Engineer: The target is a DUF2384 domain-containing protein from Pseudomonadota: MDLRWTAFAAICHEEFHRCAFPAELVAACGGHEDIAWATYFHLRGDALAWLSREVPALDGDTPESLLGADQADAVRHCLWSMPC

The starting nanobody, numbered sequentially, is: DVQLVESGGGLVQAGGSLRLSCAASGFTIDDDLMYWGRQAPGKGREWVSGIIISRDIIAYASSVKGRFTISRDNAKNTLYLQMNNLKPEDTALYYCAKIELDYRIRSYREPPEYWGQGTQVTVSS

All structures and outcomes here are computed predictions, unverified by measurement.

What does I57L/I99V/Y103P/R109E do?

Analyst: It is predicted to stabilize the complex and becomes the working design. Leu57 keeps isoleucine's contacts with target Ile11, Glu15 and Phe41, while the smaller Val99 meets target Trp80 as well as Arg4. Binder positions 103 and 109 give up only marginal contacts. No single substitution can be credited.

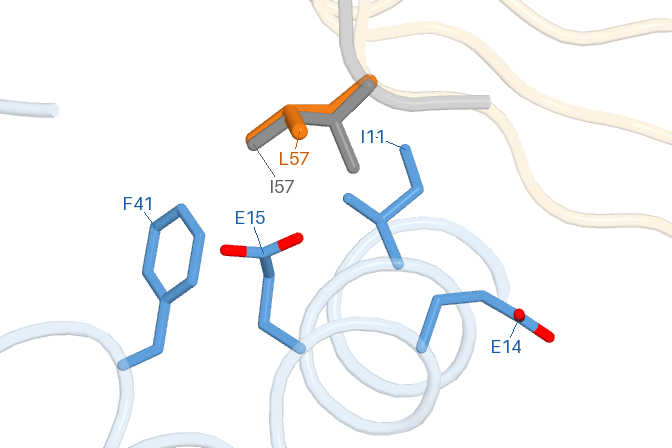
I57L, with the old side chain gray, the new orange, and target Ile11, Glu14, Glu15 and Phe41 blue. Only one of the repeated predictions is pictured each time, with dashes for its possible hydrogen bonds; the text goes by what most predictions agree on, which may be fewer bonds.

Engineer: What about G50I/V99K?

Analyst: Computed binding drops sharply, and no reliable pose emerges. Binder Gly50 lies just beside target Ile11, so isoleucine may not fit. Lysine would also put a positive charge where Val99 meets target Arg4 and Trp80.

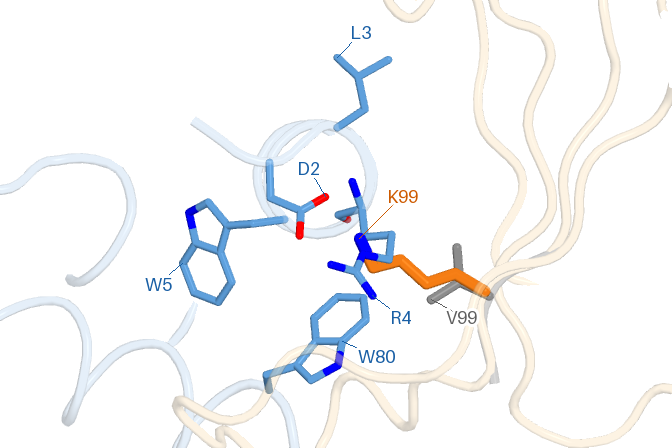
V99K overlaid on the earlier pose, near target Arg4 and Trp80.

Engineer: And G50Y/P103R?

Analyst: This mutant is predicted to destabilize the complex severely, leaving its placement uncertain. Binder Pro103 has no steady contact to lose, so crowding by tyrosine near target Ile11 is a plausible cause.

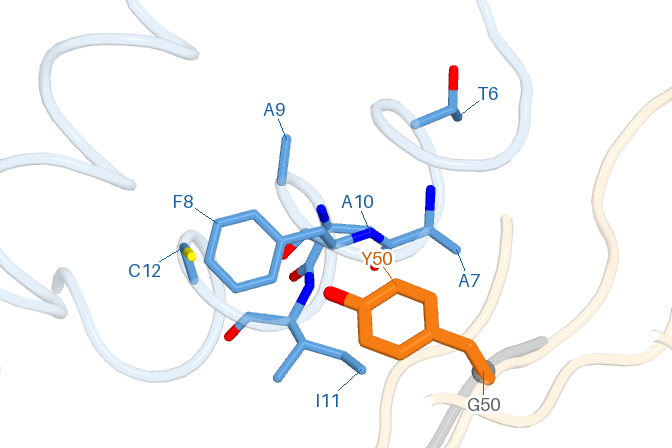
G50Y overlaid on the earlier pose, near target Ala7, Ala10 and Ile11.

Engineer: How does Y35R/L57V fare?

Analyst: Computed binding goes down, and the nanobody docks differently. Tyr35 rests against target Leu3 and Ala7, whereas Arg35 bonds to the backbone of target Ala20 and pairs with Glu24. Val57 moves to target Ala27 and Ala28. A charge probably suits the original nonpolar patch poorly.

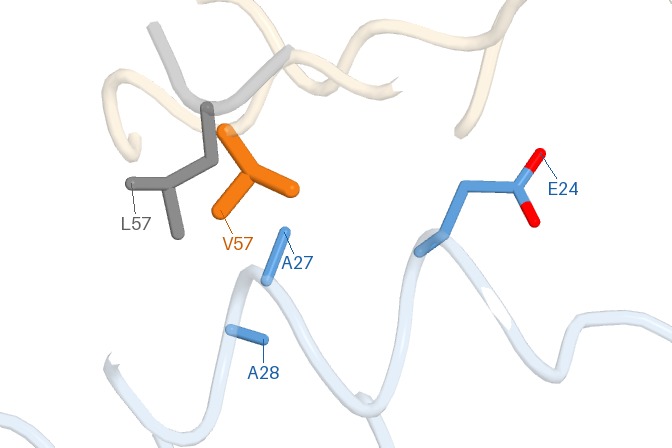
L57V near target Glu24, Ala27 and Ala28, with the old binder overlaid on the new pose.

Engineer: What happens with D102G/I105V?

Analyst: Computed binding goes up, making this the working design. Neither old residue has a steady contact. Now Gly102 forms a backbone-to-backbone hydrogen bond with target Trp80, and Val105's backbone bonds to target Ser81. The backbones of binder Glu100 and Arg106 also engage these two residues. Glycine's flexibility may let the CDR3 loop settle closer.

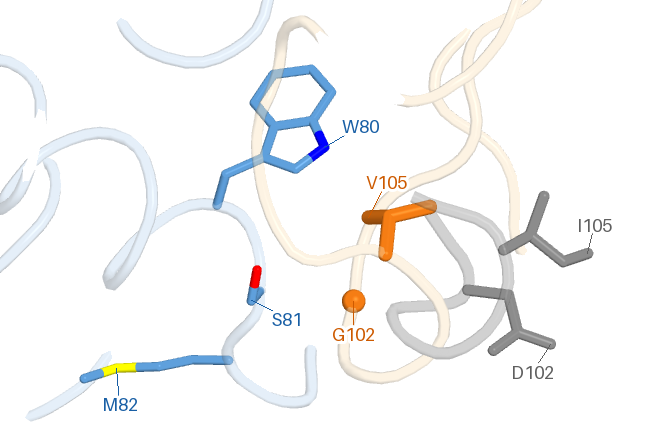
D102G/I105V near target Trp80, Ser81 and Met82, with the old binder overlaid on the new pose.

Engineer: And G102W/Y108L?

Analyst: The pair is predicted to destabilize the complex. Trp102 loses glycine's bond to target Trp80. Tyr108 lies among target Trp5, His77 and Trp80 and hydrogen-bonds to Asp73, whereas leucine, lacking both ring and hydroxyl, only grazes target Ala57 and His77. Either loss could matter.

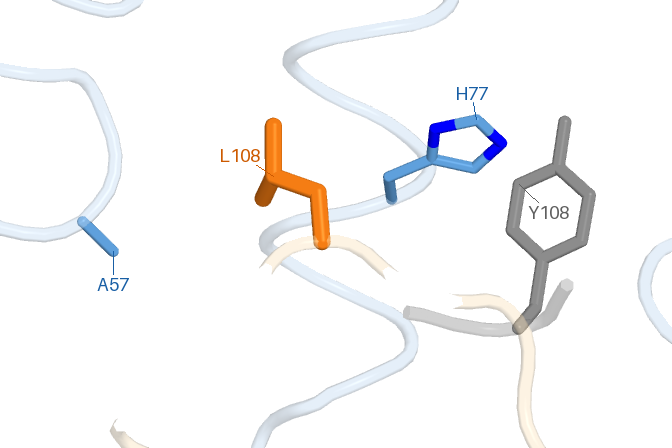
Y108L near target Ala57 and His77, with the old binder overlaid on the new pose.

Engineer: What about I52L/V105I?

Analyst: Computed binding is essentially unchanged, so the working design stays. Leu52 keeps target Ile11 and trades Phe8 for Phe41, while Ile105 loses the backbone bond to target Ser81.

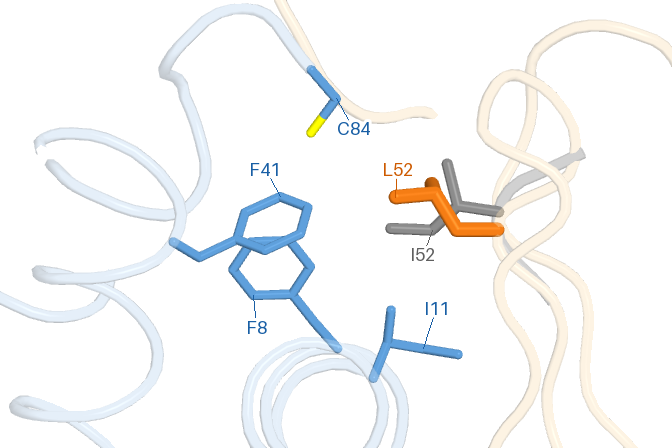
I52L among target Phe8, Ile11, Phe41 and Cys84.

Engineer: How does V99D/L101Y do?

Analyst: Computed binding falls steeply. Asp99 gains a salt bridge to target Arg4 and a hydrogen bond to Trp80, but Tyr101 loses leucine's contacts with target Phe8, Trp80 and Cys84. The backbone bonds from binder Glu100 and Gly102 also vanish. The new polar contacts apparently cannot replace a well-seated loop.

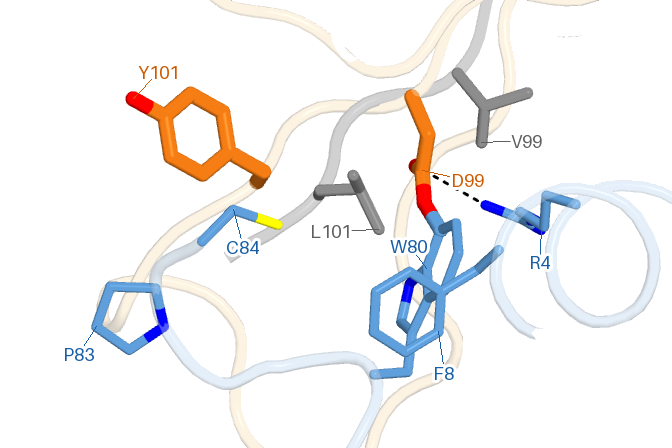
V99D/L101Y near target Arg4, Phe8, Trp80 and Cys84.

Engineer: And R55G/I58P?

Analyst: Strong destabilization is predicted. Although binder Arg55 sits near the like charge of target Arg44, it hydrogen-bonds to the backbone of target Cys84, and glycine loses that bond. Binder position 58 has little contact either way, but proline could distort its strand.

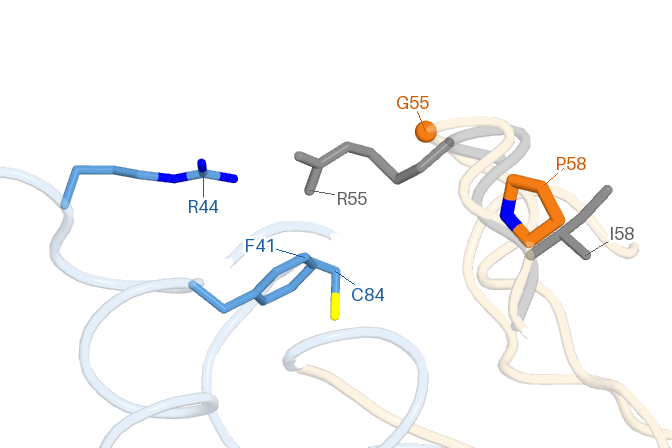
R55G/I58P with target Phe41, Arg44 and Cys84.

Engineer: What does I52L/L101I do?

Analyst: It is predicted to stabilize the complex and is carried forward. Leu52 gives up target Phe8, keeps Ile11 and reaches Phe41 and Cys84. Ile101 retains target Phe8, Trp80 and Cys84, and binder Tyr35 adds target Arg4, although the bonds to target Ser81 disappear. Since I52L makes no difference alongside V105I, the gain may come from Ile101's shape or from the pair fitting together.

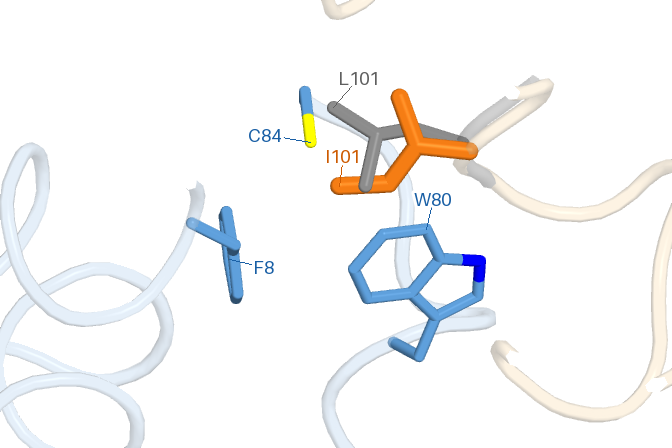
L101I beside target Phe8, Trp80 and Cys84.

Engineer: What about R106N/E109W?

Analyst: Computed binding decreases. Asn106 turns arginine's faint contact with target Ser81 into a hydrogen bond, but Trp109 loses glutamate's contact with target His77. Binder Leu33 also leaves target Trp80, and binder Leu52 leaves target Cys84, which may outweigh the new bond.

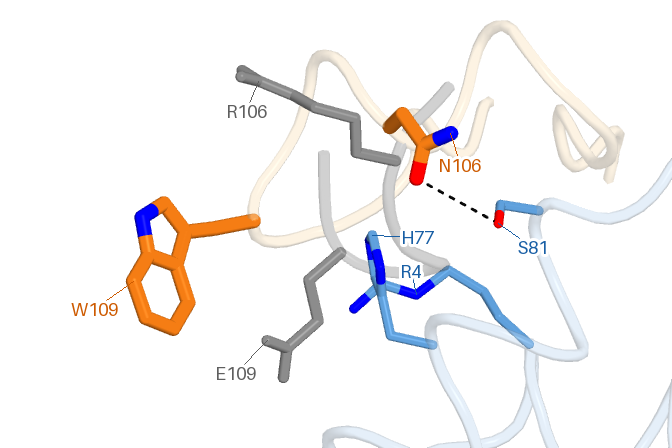
R106N/E109W with target Arg4, His77 and Ser81.

Engineer: And G50A/S54T/A59T/E100D?

Analyst: Together they are predicted to destabilize the complex. Ala50 meets target Ile11 more fully, Thr59 adds a hydrogen bond to target Glu14, and Thr54 remains peripheral. However, Asp100 loses the backbone bond to target Trp80, and binder Leu33 loses target Ala7 and Trp80. The local gains seem to cost packing elsewhere.

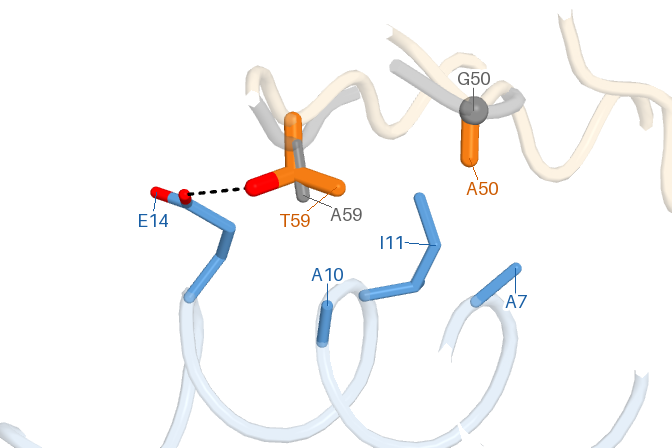
G50A/A59T near target Ala7, Ala10, Ile11 and Glu14.

Engineer: How does L33D/A59R/G102R/E113L fare?

Analyst: Computed binding plunges, with no dependable pose. Charges replace Leu33, which faces target Ala7, Phe8 and Trp80, and Ala59, which faces target Ala10 and Ile11. Burying them is probably costly, but the mutant also replaces binder Gly102 and Glu113, a neighbor of target Arg4, so the cause is unresolved.

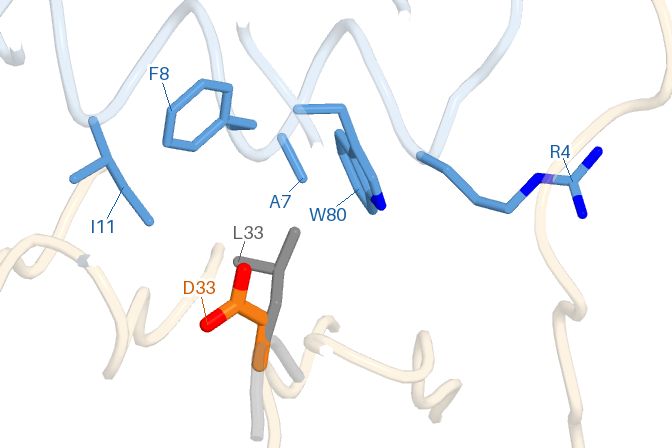
L33D overlaid on the earlier pose, near target Ala7, Phe8 and Trp80.

Engineer: What happens with I101L/G102S/P103G/E109R?

Analyst: Computed binding goes down. Leu101 only brushes target Phe8 and Trp80, Ser102 loses the bond to target Trp80, Gly103 loses proline's contact with target Pro83, and Arg109 leaves target His77. Leu101 sits well in earlier designs, so the combination probably loosens the loop.

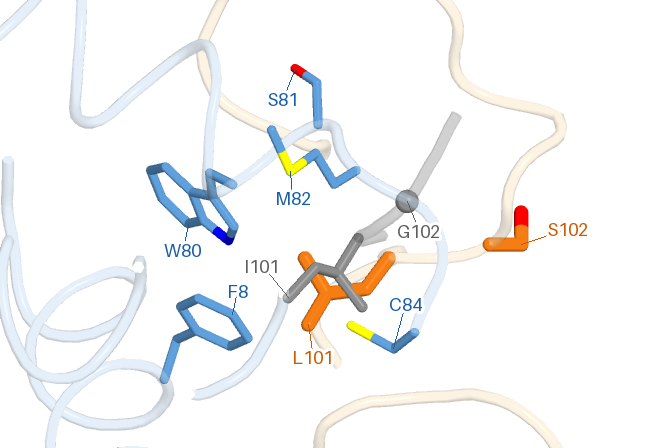
I101L/G102S near target Phe8, Trp80, Ser81 and Cys84.

Engineer: And G102D/E109R?

Analyst: Restoring these starting residues is predicted to destabilize the complex greatly. Neither holds a steady contact, the bonds from binder positions 100 and 102 to target Trp80 disappear, and binder Ile101 leaves target Phe8. This fits a preference for glycine at 102, though Arg109 may contribute.

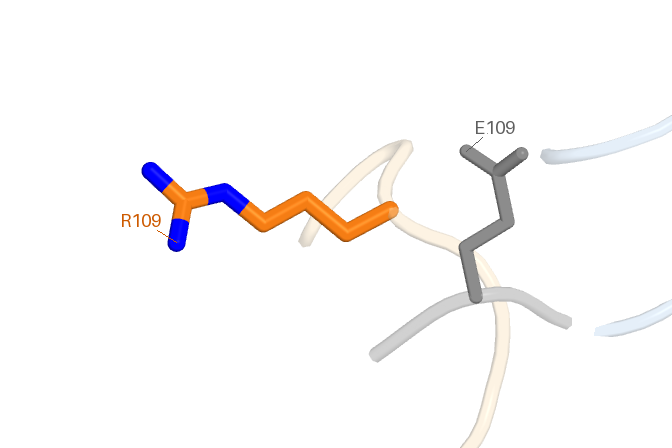
E109R, with the old binder overlaid on the new pose and no target residue close enough to draw.

Engineer: What about R55M/P103F?

Analyst: The prediction is a less stable complex. Met55 lies against target Phe41 but lacks arginine's bond to Cys84. Phe103 gives up target Pro83 and merely skims Ser81, so its extra nonpolar surface appears to go unused.

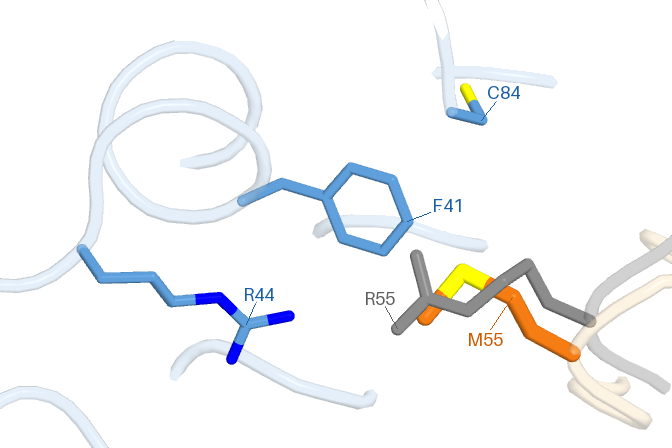
R55M near target Phe41, Arg44 and Cys84.

Engineer: And R55D/L57I?

Analyst: Computed binding goes down sharply. Aspartate might be expected to attract target Arg44, yet the short Asp55 forms no salt bridge and loses the bond to target Cys84. Ile57 keeps leucine's partners and adds target Glu14, making position 55 the likelier cause.

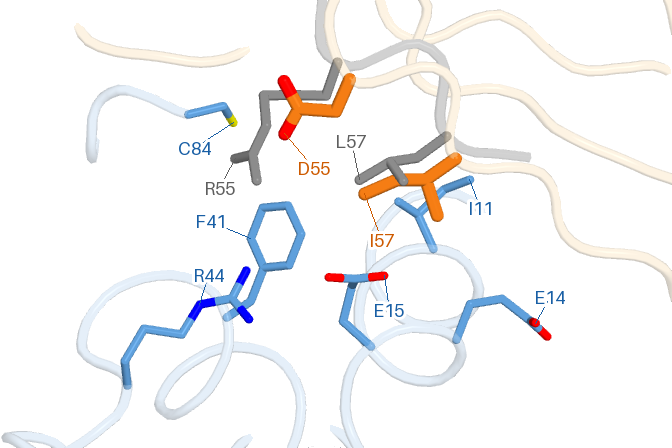
R55D/L57I with target Ile11, Glu14, Phe41, Arg44 and Cys84.

Engineer: Which design comes out best, and what does this target want?

Analyst: Computed binding is far above the start with I52L/L101I added to I57L/I99V/Y103P/R109E and D102G/I105V, giving the best design: DVQLVESGGGLVQAGGSLRLSCAASGFTIDDDLMYWGRQAPGKGREWVSGILISRDLIAYASSVKGRFTISRDNAKNTLYLQMNNLKPEDTALYYCAKVEIGPRVRSYEEPPEYWGQGTQVTVSS

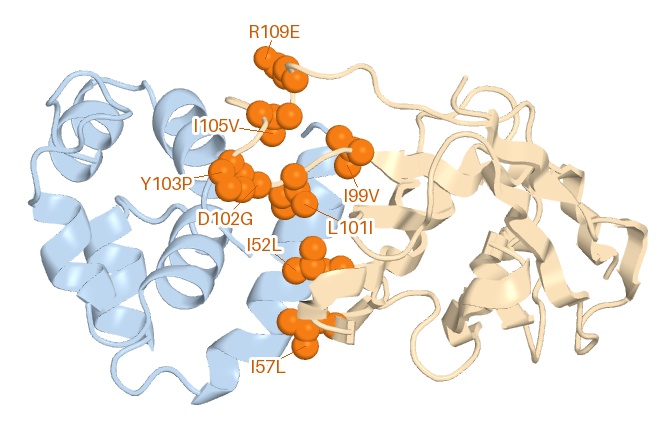
The final complex, target pale blue and binder pale orange, with substituted side chains as orange spheres.

Analyst: The predictions favor nonpolar coverage of target Ala7, Phe8, Ile11, Phe41 and Trp80, supplied by aliphatic side chains at binder positions 33, 52, 57, 99 and 101 and by aromatic Tyr35 and Trp47. They also favor a CDR3 whose backbone bonds to target Trp80 through Glu100 and Gly102, with Pro103 against target Pro83 and Tyr108 offering both ring and hydroxyl. Binder Arg55 and Lys65 add polar links to target Cys84 and Glu14, respectively.

They disfavor bulk at binder position 50, charges at 33, 35 or 99, and replacing Arg55 or Gly102, though each preference is inferred from combined substitutions. A new hydrogen bond or salt bridge is not expected to help when it costs the packing around target Trp80.